# Tuning a nanobody against a YdhG-like protein

The target is a bacterial protein containing a YdhG-like domain. The site considered here is mostly helices and loops, mixing hydrophobic, polar and charged side chains.

Target sequence: MSDLPAVFAALTKIMQPYASTLDVKKDDTSELYVDTTHIQKNKKPLFFGAVQIKKSYVSYHLMPVYVKPELLDGLSPELTARMQGKSCFNFSKVEAPLFKELAALTKAGYASYKAQGFV

Starting nanobody: EVQLVESGGGLVQAGGSLRLSCAASGFTVSDYLMYWYRQAPGKQRVVVASIYFNGGTYYSNSVKGRFTISRDNAKNTVYLQMNSLKPEDTAVYYCARIDIEGYYLYDHWGQGTQVTVSS

This is the structural model for those sequences.
Amino acid sequence: MSDLPAVFAALTKIMQPYASTLDVKKDDTSELYVDTTHIQKNKKPLFFGAVQIKKSYVSYHLMPVYVKPELLDGLSPELTARMQGKSCFNFSKVEAPLFKELAALTKAGYASYKAQGFV
Amino acid sequence: EVQLVESGGGLVQAGGSLRLSCAASGFTVSDYLMYWYRQAPGKQRVVVASIYFNGGTYYSNSVKGRFTISRDNAKNTVYLQMNSLKPEDTAVYYCARIDIEGYYLYDHWGQGTQVTVSS
Repeated sequence: MSDLPAVFAALTKIMQPYASTLDVKKDDTSELYVDTTHIQKNKKPLFFGAVQIKKSYVSYHLMPVYVKPELLDGLSPELTARMQGKSCFNFSKVEAPLFKELAALTKAGYASYKAQGFV
Repeated sequence: EVQLVESGGGLVQAGGSLRLSCAASGFTVSDYLMYWYRQAPGKQRVVVASIYFNGGTYYSNSVKGRFTISRDNAKNTVYLQMNSLKPEDTAVYYCARIDIEGYYLYDHWGQGTQVTVSS
């Protein structure tokens, strides 16, 4: 039996330091959803990241890795195997080594957005 | 109506150069994230270069130092200057505009232009 609330709590702990300085659109027991304050030319805010409980896993969305794909260079095969699409990682259990790697990736993602003037 | 038309591909000897063009209509190229992707035979489509809203650029490690993305806002055109070409650069090259709405990505792709690098 997966403990999705525990997975969600561990993943939100990774994103929460960045969320405190950005535009949090949702923050409840099933979702943390964070935009930047940067408004794109299409009039939509630029998304930063989200953590969402799904039926059988928790999604960790990190838009900076799509905007700057070289952030994924050197990612472990194990963390890469958790990717769905171009900016999302899915987990069904707490995996401390991968979450440590994901925390480093999130830090690099935020720094990339800052260097580009999005935050 | 959004349209992207790539041109400038062809057959070139290793060590040579090509300049790809992406003529855009229906939108202003400086208002969006614009990407060059390539798809080698039997491989997934991967990003090679991006140009951001503020004119900042990104390059994958495999092309960094050899390829240059640029845009000409007066002609509404994005370019990819490809120098020091290698046989492994052989691929169909696509120009893309990516819209970001939350964690959703909405792609507009051109039809692609073939680049073949002979040894």

All structures, and the binding effects judged from them, are computed rather than measured. Numbering runs sequentially along each chain, not by an antibody scheme. Substitutions are in the nanobody, and the residues they touch belong to the target. Each round modifies the baseline, the best design so far.

## Round 1: L33K/E101Q/G102S/Y103H

Problem: The starting nanobody has no reliable pose, so its contacts are unknown. Does L33K/E101Q/G102S/Y103H, spanning CDR1 and CDR3, at least match it?

Solution: No, it is predicted to fall short. Its placement is also uncertain, so contacts cannot explain why.

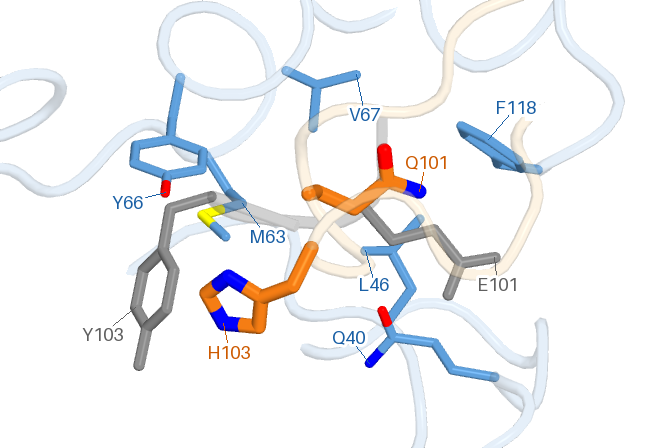
E101Q and Y103H near target Q40, L46, M63, Y66, V67 and F118, with the old binder overlaid on the new pose (old side chains gray, new orange, target blue). In every panel, a dashed line is a polar contact in that particular model; the description keeps to bonds found in a majority of the models.

## Round 2: D31L

Problem: D31 in CDR1 has no known partner. Does D31L, which removes its charge, help or hurt?

Solution: It hurts predicted binding and is dropped. The pose remains unresolved.

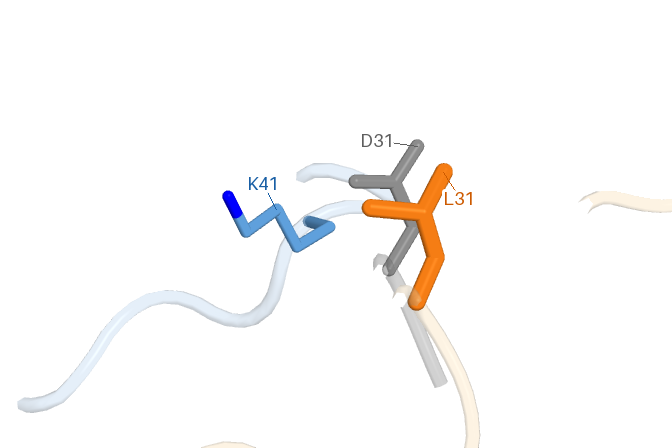
D31L beside target K41.

## Round 3: L105P

Problem: Suppose L105P replaces a CDR3 leucine whose contacts are unknown. Is that an upgrade?

Solution: Yes, a predicted upgrade, and the new baseline. A credible pose appears, with P105 against target M63 and Y66. Proline restricts the backbone and may hold the loop in a shape that fits.

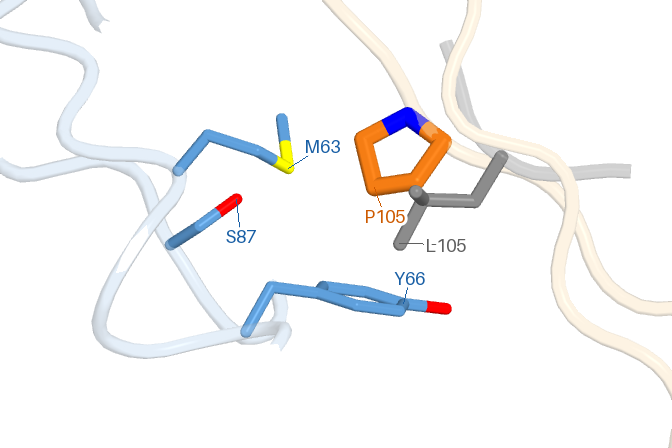
L105P with target M63, Y66 and S87.

## Round 4: Y32H/P105L

Problem: Y32 grazes target N42, and P105 rests on M63 and Y66. Does Y32H/P105L outperform the baseline?

Solution: No, it underperforms in the model, and the pose becomes uncertain again. Round 3 points to the lost proline, though Y32H may contribute.

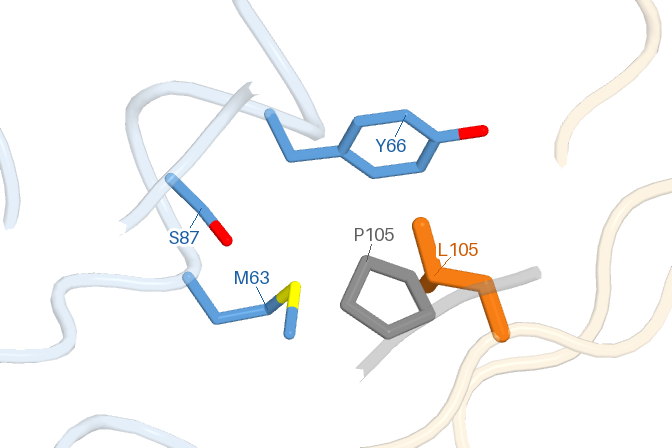
P105L with target M63, Y66 and S87.

## Round 5: Y58S

Problem: Y58 in CDR2 lies against target E70. Would Y58S make binding weaker or stronger?

Solution: Much stronger, by prediction, so it is kept. S58 hydrogen-bonds to E70, and nanobody Y52 now meets target Q116. The small hydroxyl side chain suits a carboxylate and may let CDR2 settle closer.

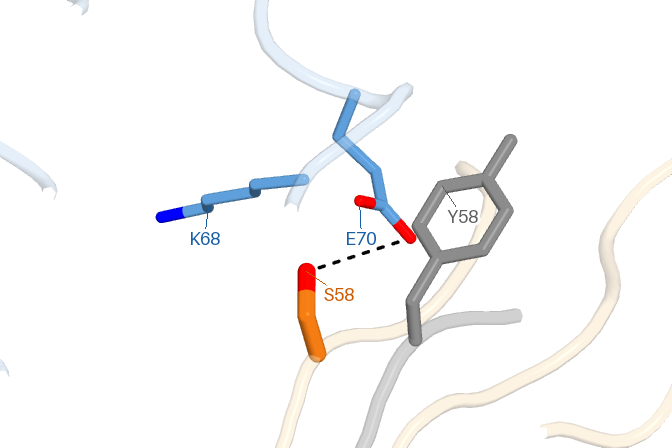
Y58S with target K68 and E70.

## Round 6: F53Q/G56N/E101D/Y103P

Problem: F53 touches target F118, G56 has no steady partner, and E101 forms a salt bridge with K44. Y103 hydrogen-bonds to target E31 and contacts Y33, A50, Q52 and H61. Would F53Q/G56N/E101D/Y103P help or hurt the interaction?

Solution: It is predicted to help, and all four carry forward. Q53 only brushes F118, while N56 hydrogen-bonds to Q116 and the A115 backbone. D101 keeps the salt bridge, and P103 sits against target Y33, F47 and H61. No single substitution can take the credit.

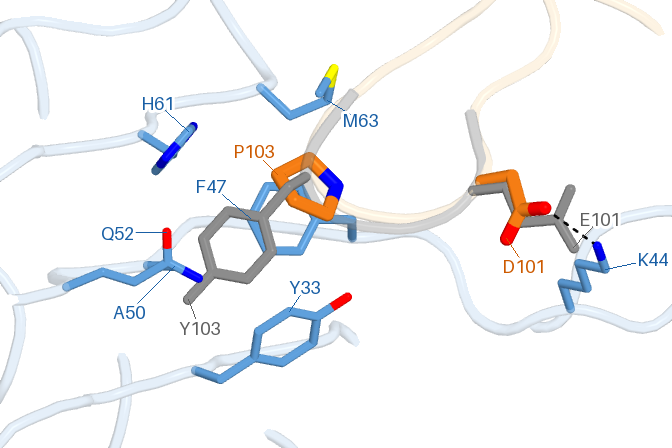
Y103P and E101D with target Y33, K44, F47, A50, Q52, H61 and M63.

## Round 7: L33M

Problem: Nanobody L33 contacts target V67. Does L33M clear the bar set by the baseline?

Solution: Yes, it surpasses the baseline in prediction and replaces it. M33 reaches both V67 and F118, probably because methionine is longer and more flexible. Nanobody Y52 gains a hydrogen bond to the V67 backbone and N54 meets Q116, while N56 loses its Q116 bond and P105 its M63 contact.

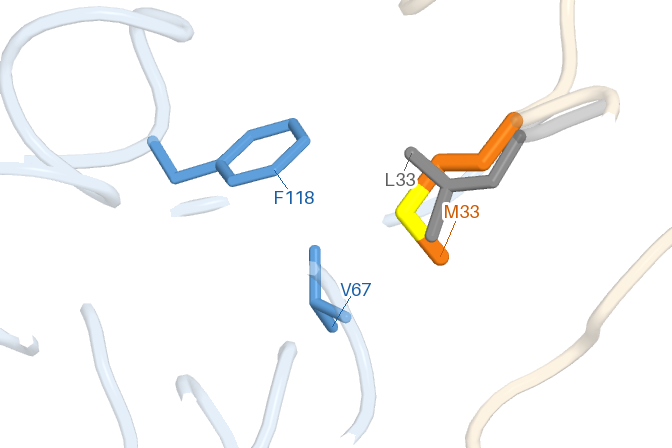
L33M with target V67 and F118.

## Round 8: I98L/D107L

Problem: In CDR3, I98 leans on target Y66 and D107 hydrogen-bonds to it. Does I98L/D107L help or hurt?

Solution: It helps computed binding, and both are kept. L98 touches Y66 and V67, and L107 lies against Y66. This patch seems to favor nonpolar cover, though the two effects cannot be separated.

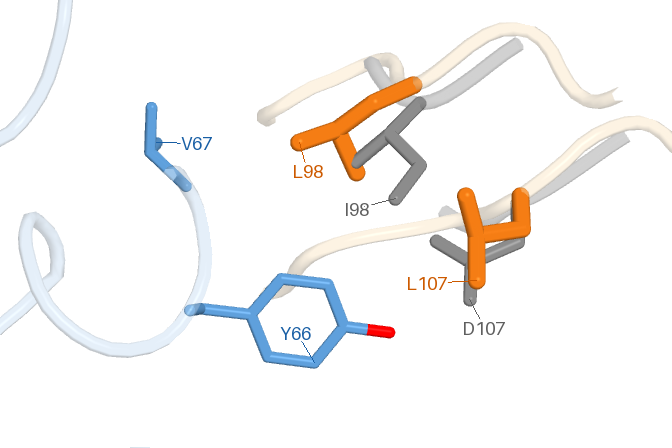
I98L/D107L with target Y66 and V67.

## Round 9: L98F

Problem: L98 spans target Y66 and V67. Would swapping in L98F be an upgrade?

Solution: No, a predicted downgrade, so leucine stays. F98 retains only Y66, suggesting that a rigid ring fits this space less well.

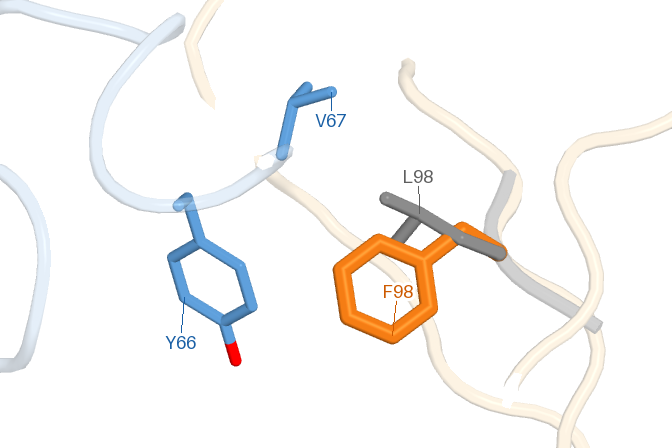
L98F with target Y66 and V67.

## Round 10: Y52W/I100S

Problem: Nanobody Y52 hydrogen-bonds to the target's V67 backbone and touches V67 and Q116. I100 contacts L46 and M63, and its backbone bonds to Q40. Does Y52W/I100S outperform the baseline?

Solution: No, it is predicted to underperform. W52 touches K68 and Q116 but loses V67. S100 adds a backbone bond to N42 but gives up the hydrophobic contacts. The nanobody also loses S58's contact with K68 and N61's bond to D73. Either substitution could be responsible.

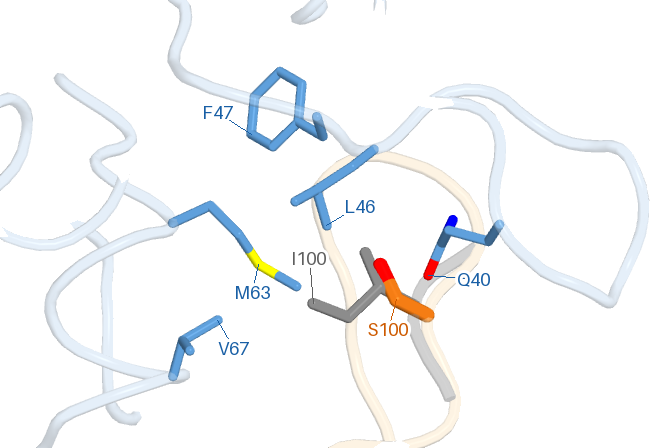
I100S with target Q40, L46, F47, M63 and V67.

## Round 11: Y52D/I100V

Problem: Y52 still rests on target V67 and Q116, and I100 on L46 and M63. Would Y52D/I100V bind more weakly or more strongly?

Solution: Far more weakly, the model predicts. V100 keeps isoleucine's contacts, whereas D52 merely grazes Q116, making the missing tyrosine the likelier cause. Nanobody Y32 and M33 also lose contact with K41 and F118 respectively, and N54 loses its A115 bond.

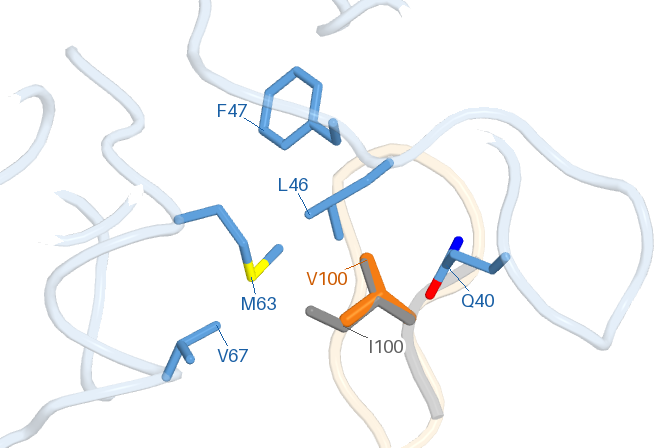
I100V with target Q40, L46, F47, M63 and V67.

## Round 12: P103F

Problem: P103 sits against target Y33 and F47. Would P103F help or hurt the interaction?

Solution: Neither, by prediction, so proline stays. F103 additionally reaches target Q52 and H61, a reminder that extra contact need not improve a design.

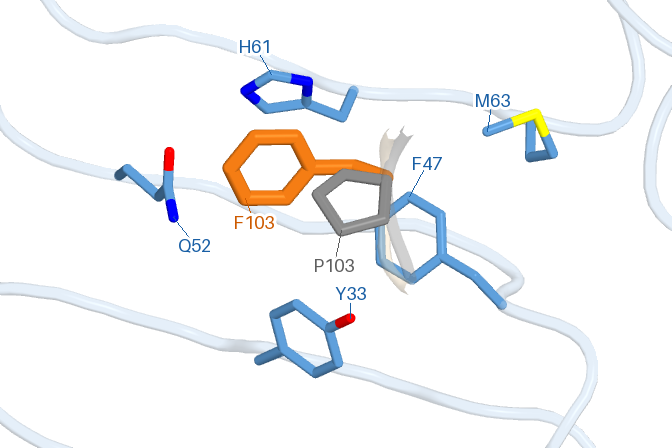
P103F with target Y33, F47, Q52, H61 and M63.

## Round 13: D101Q

Problem: D101 forms a salt bridge with target K44. Is D101Q at least as good as the baseline?

Solution: Yes, it is predicted to match the baseline, which stays. Q101 hardly reaches K44, so the salt bridge appears to add little, perhaps because water competes for both charges.

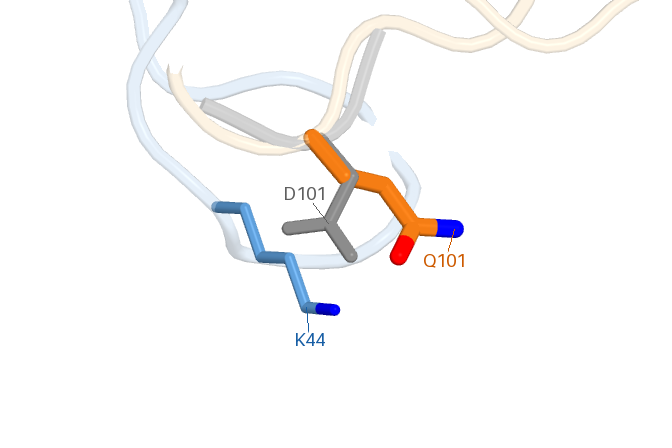
D101Q beside target K44.

## Round 14: D31R

Problem: D31 lies against target K41. Does D31R help or hurt?

Solution: It hurts modelled binding and is discarded. R31 still touches K41, but the two positive charges probably repel. Nanobody N54 also loses its bond to the Q116 backbone.

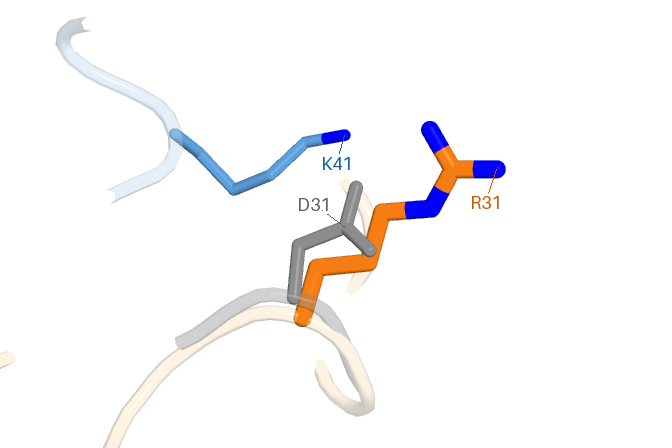
D31R beside target K41.

## Round 15: Y32F/Y52N/L98M/P103A

Problem: Y32 touches target K41; Y52 touches V67 and Q116; L98 touches Y66 and V67; and P103 touches target Y33 and F47. Would Y32F/Y52N/L98M/P103A be an upgrade?

Solution: No, a large predicted downgrade. F32 has no steady partner, and N52 only skims Q116 and F118. M98 keeps both contacts, while A103 touches F47 and bonds through its backbone to target Y33. Nanobody N54 and S58 lose contacts too. Removing Y52 is again a suspect, though not isolated.

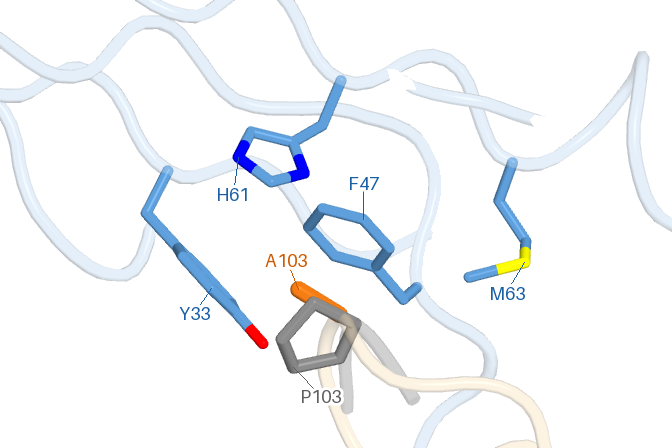
P103A with target Y33, F47, H61 and M63.

## Round 16: N56G

Problem: N56 hydrogen-bonds to the target's A115 backbone. Would N56G weaken or strengthen binding?

Solution: Probably neither; the predictions are roughly equal, and asparagine stays. G56 makes no lasting contact, so that bond seems dispensable.

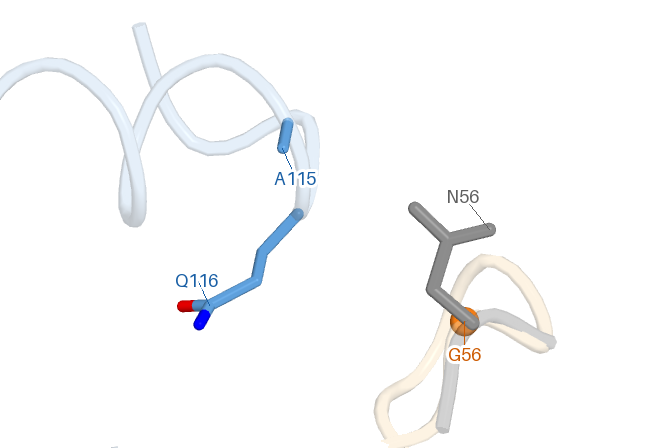
N56G with target A115 and Q116.

## Round 17: I100T

Problem: I100 contacts target L46 and M63, with a backbone bond to Q40. Would I100T help or hurt?

Solution: Neither, in the model, so isoleucine remains. T100 keeps M63 and loses L46, but adds a side-chain bond to Q40 and a backbone bond to N42, while nanobody Y52 gains target F118. These gains may offset the loss.

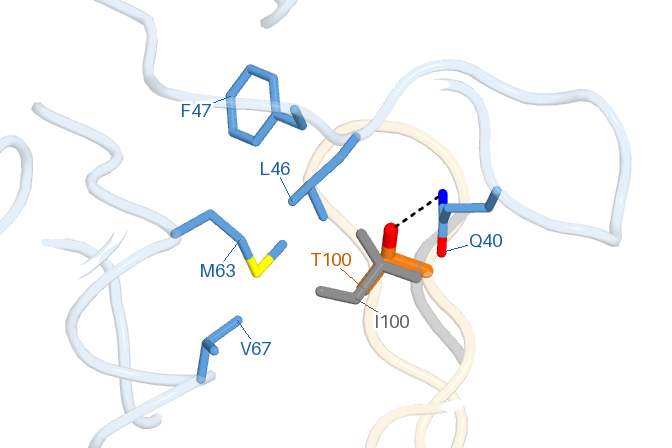
I100T with target Q40, L46, F47, M63 and V67.

## The resulting design

The best design comes from round 8 and carries L33M/F53Q/G56N/Y58S/I98L/E101D/Y103P/L105P/D107L. It has a confidently modelled interface and is predicted to bind far better than the start.

Final sequence: EVQLVESGGGLVQAGGSLRLSCAASGFTVSDYMMYWYRQAPGKQRVVVASIYQNGNTSYSNSVKGRFTISRDNAKNTVYLQMNSLKPEDTAVYYCARLDIDGPYPYLHWGQGTQVTVSS

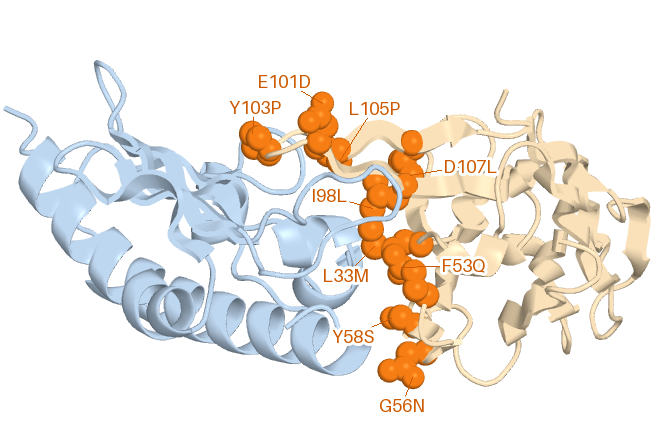
The whole final complex, with the target pale blue, the nanobody pale orange and side chains that differ from the start as orange spheres.

## What this target wants

The predictions favor nonpolar cover over target Y66, V67 and F118, supplied by nanobody M33, L98 and L107, with proline at 105 probably shaping CDR3. In CDR2 they favor a small hydrogen-bonding serine at 58, facing target E70, and tyrosine at 52, bridging V67 and Q116. Every variant replacing Y52 fares worse, although each also carries other substitutions.

Nanobody positions 56, 100, 101 and 103 are more forgiving, accepting glycine, threonine, glutamine and phenylalanine respectively. The predictions argue against a bulky tyrosine at 58, phenylalanine at 98, leucine at 105, and replacing D31 with leucine or with a positive charge beside target K41.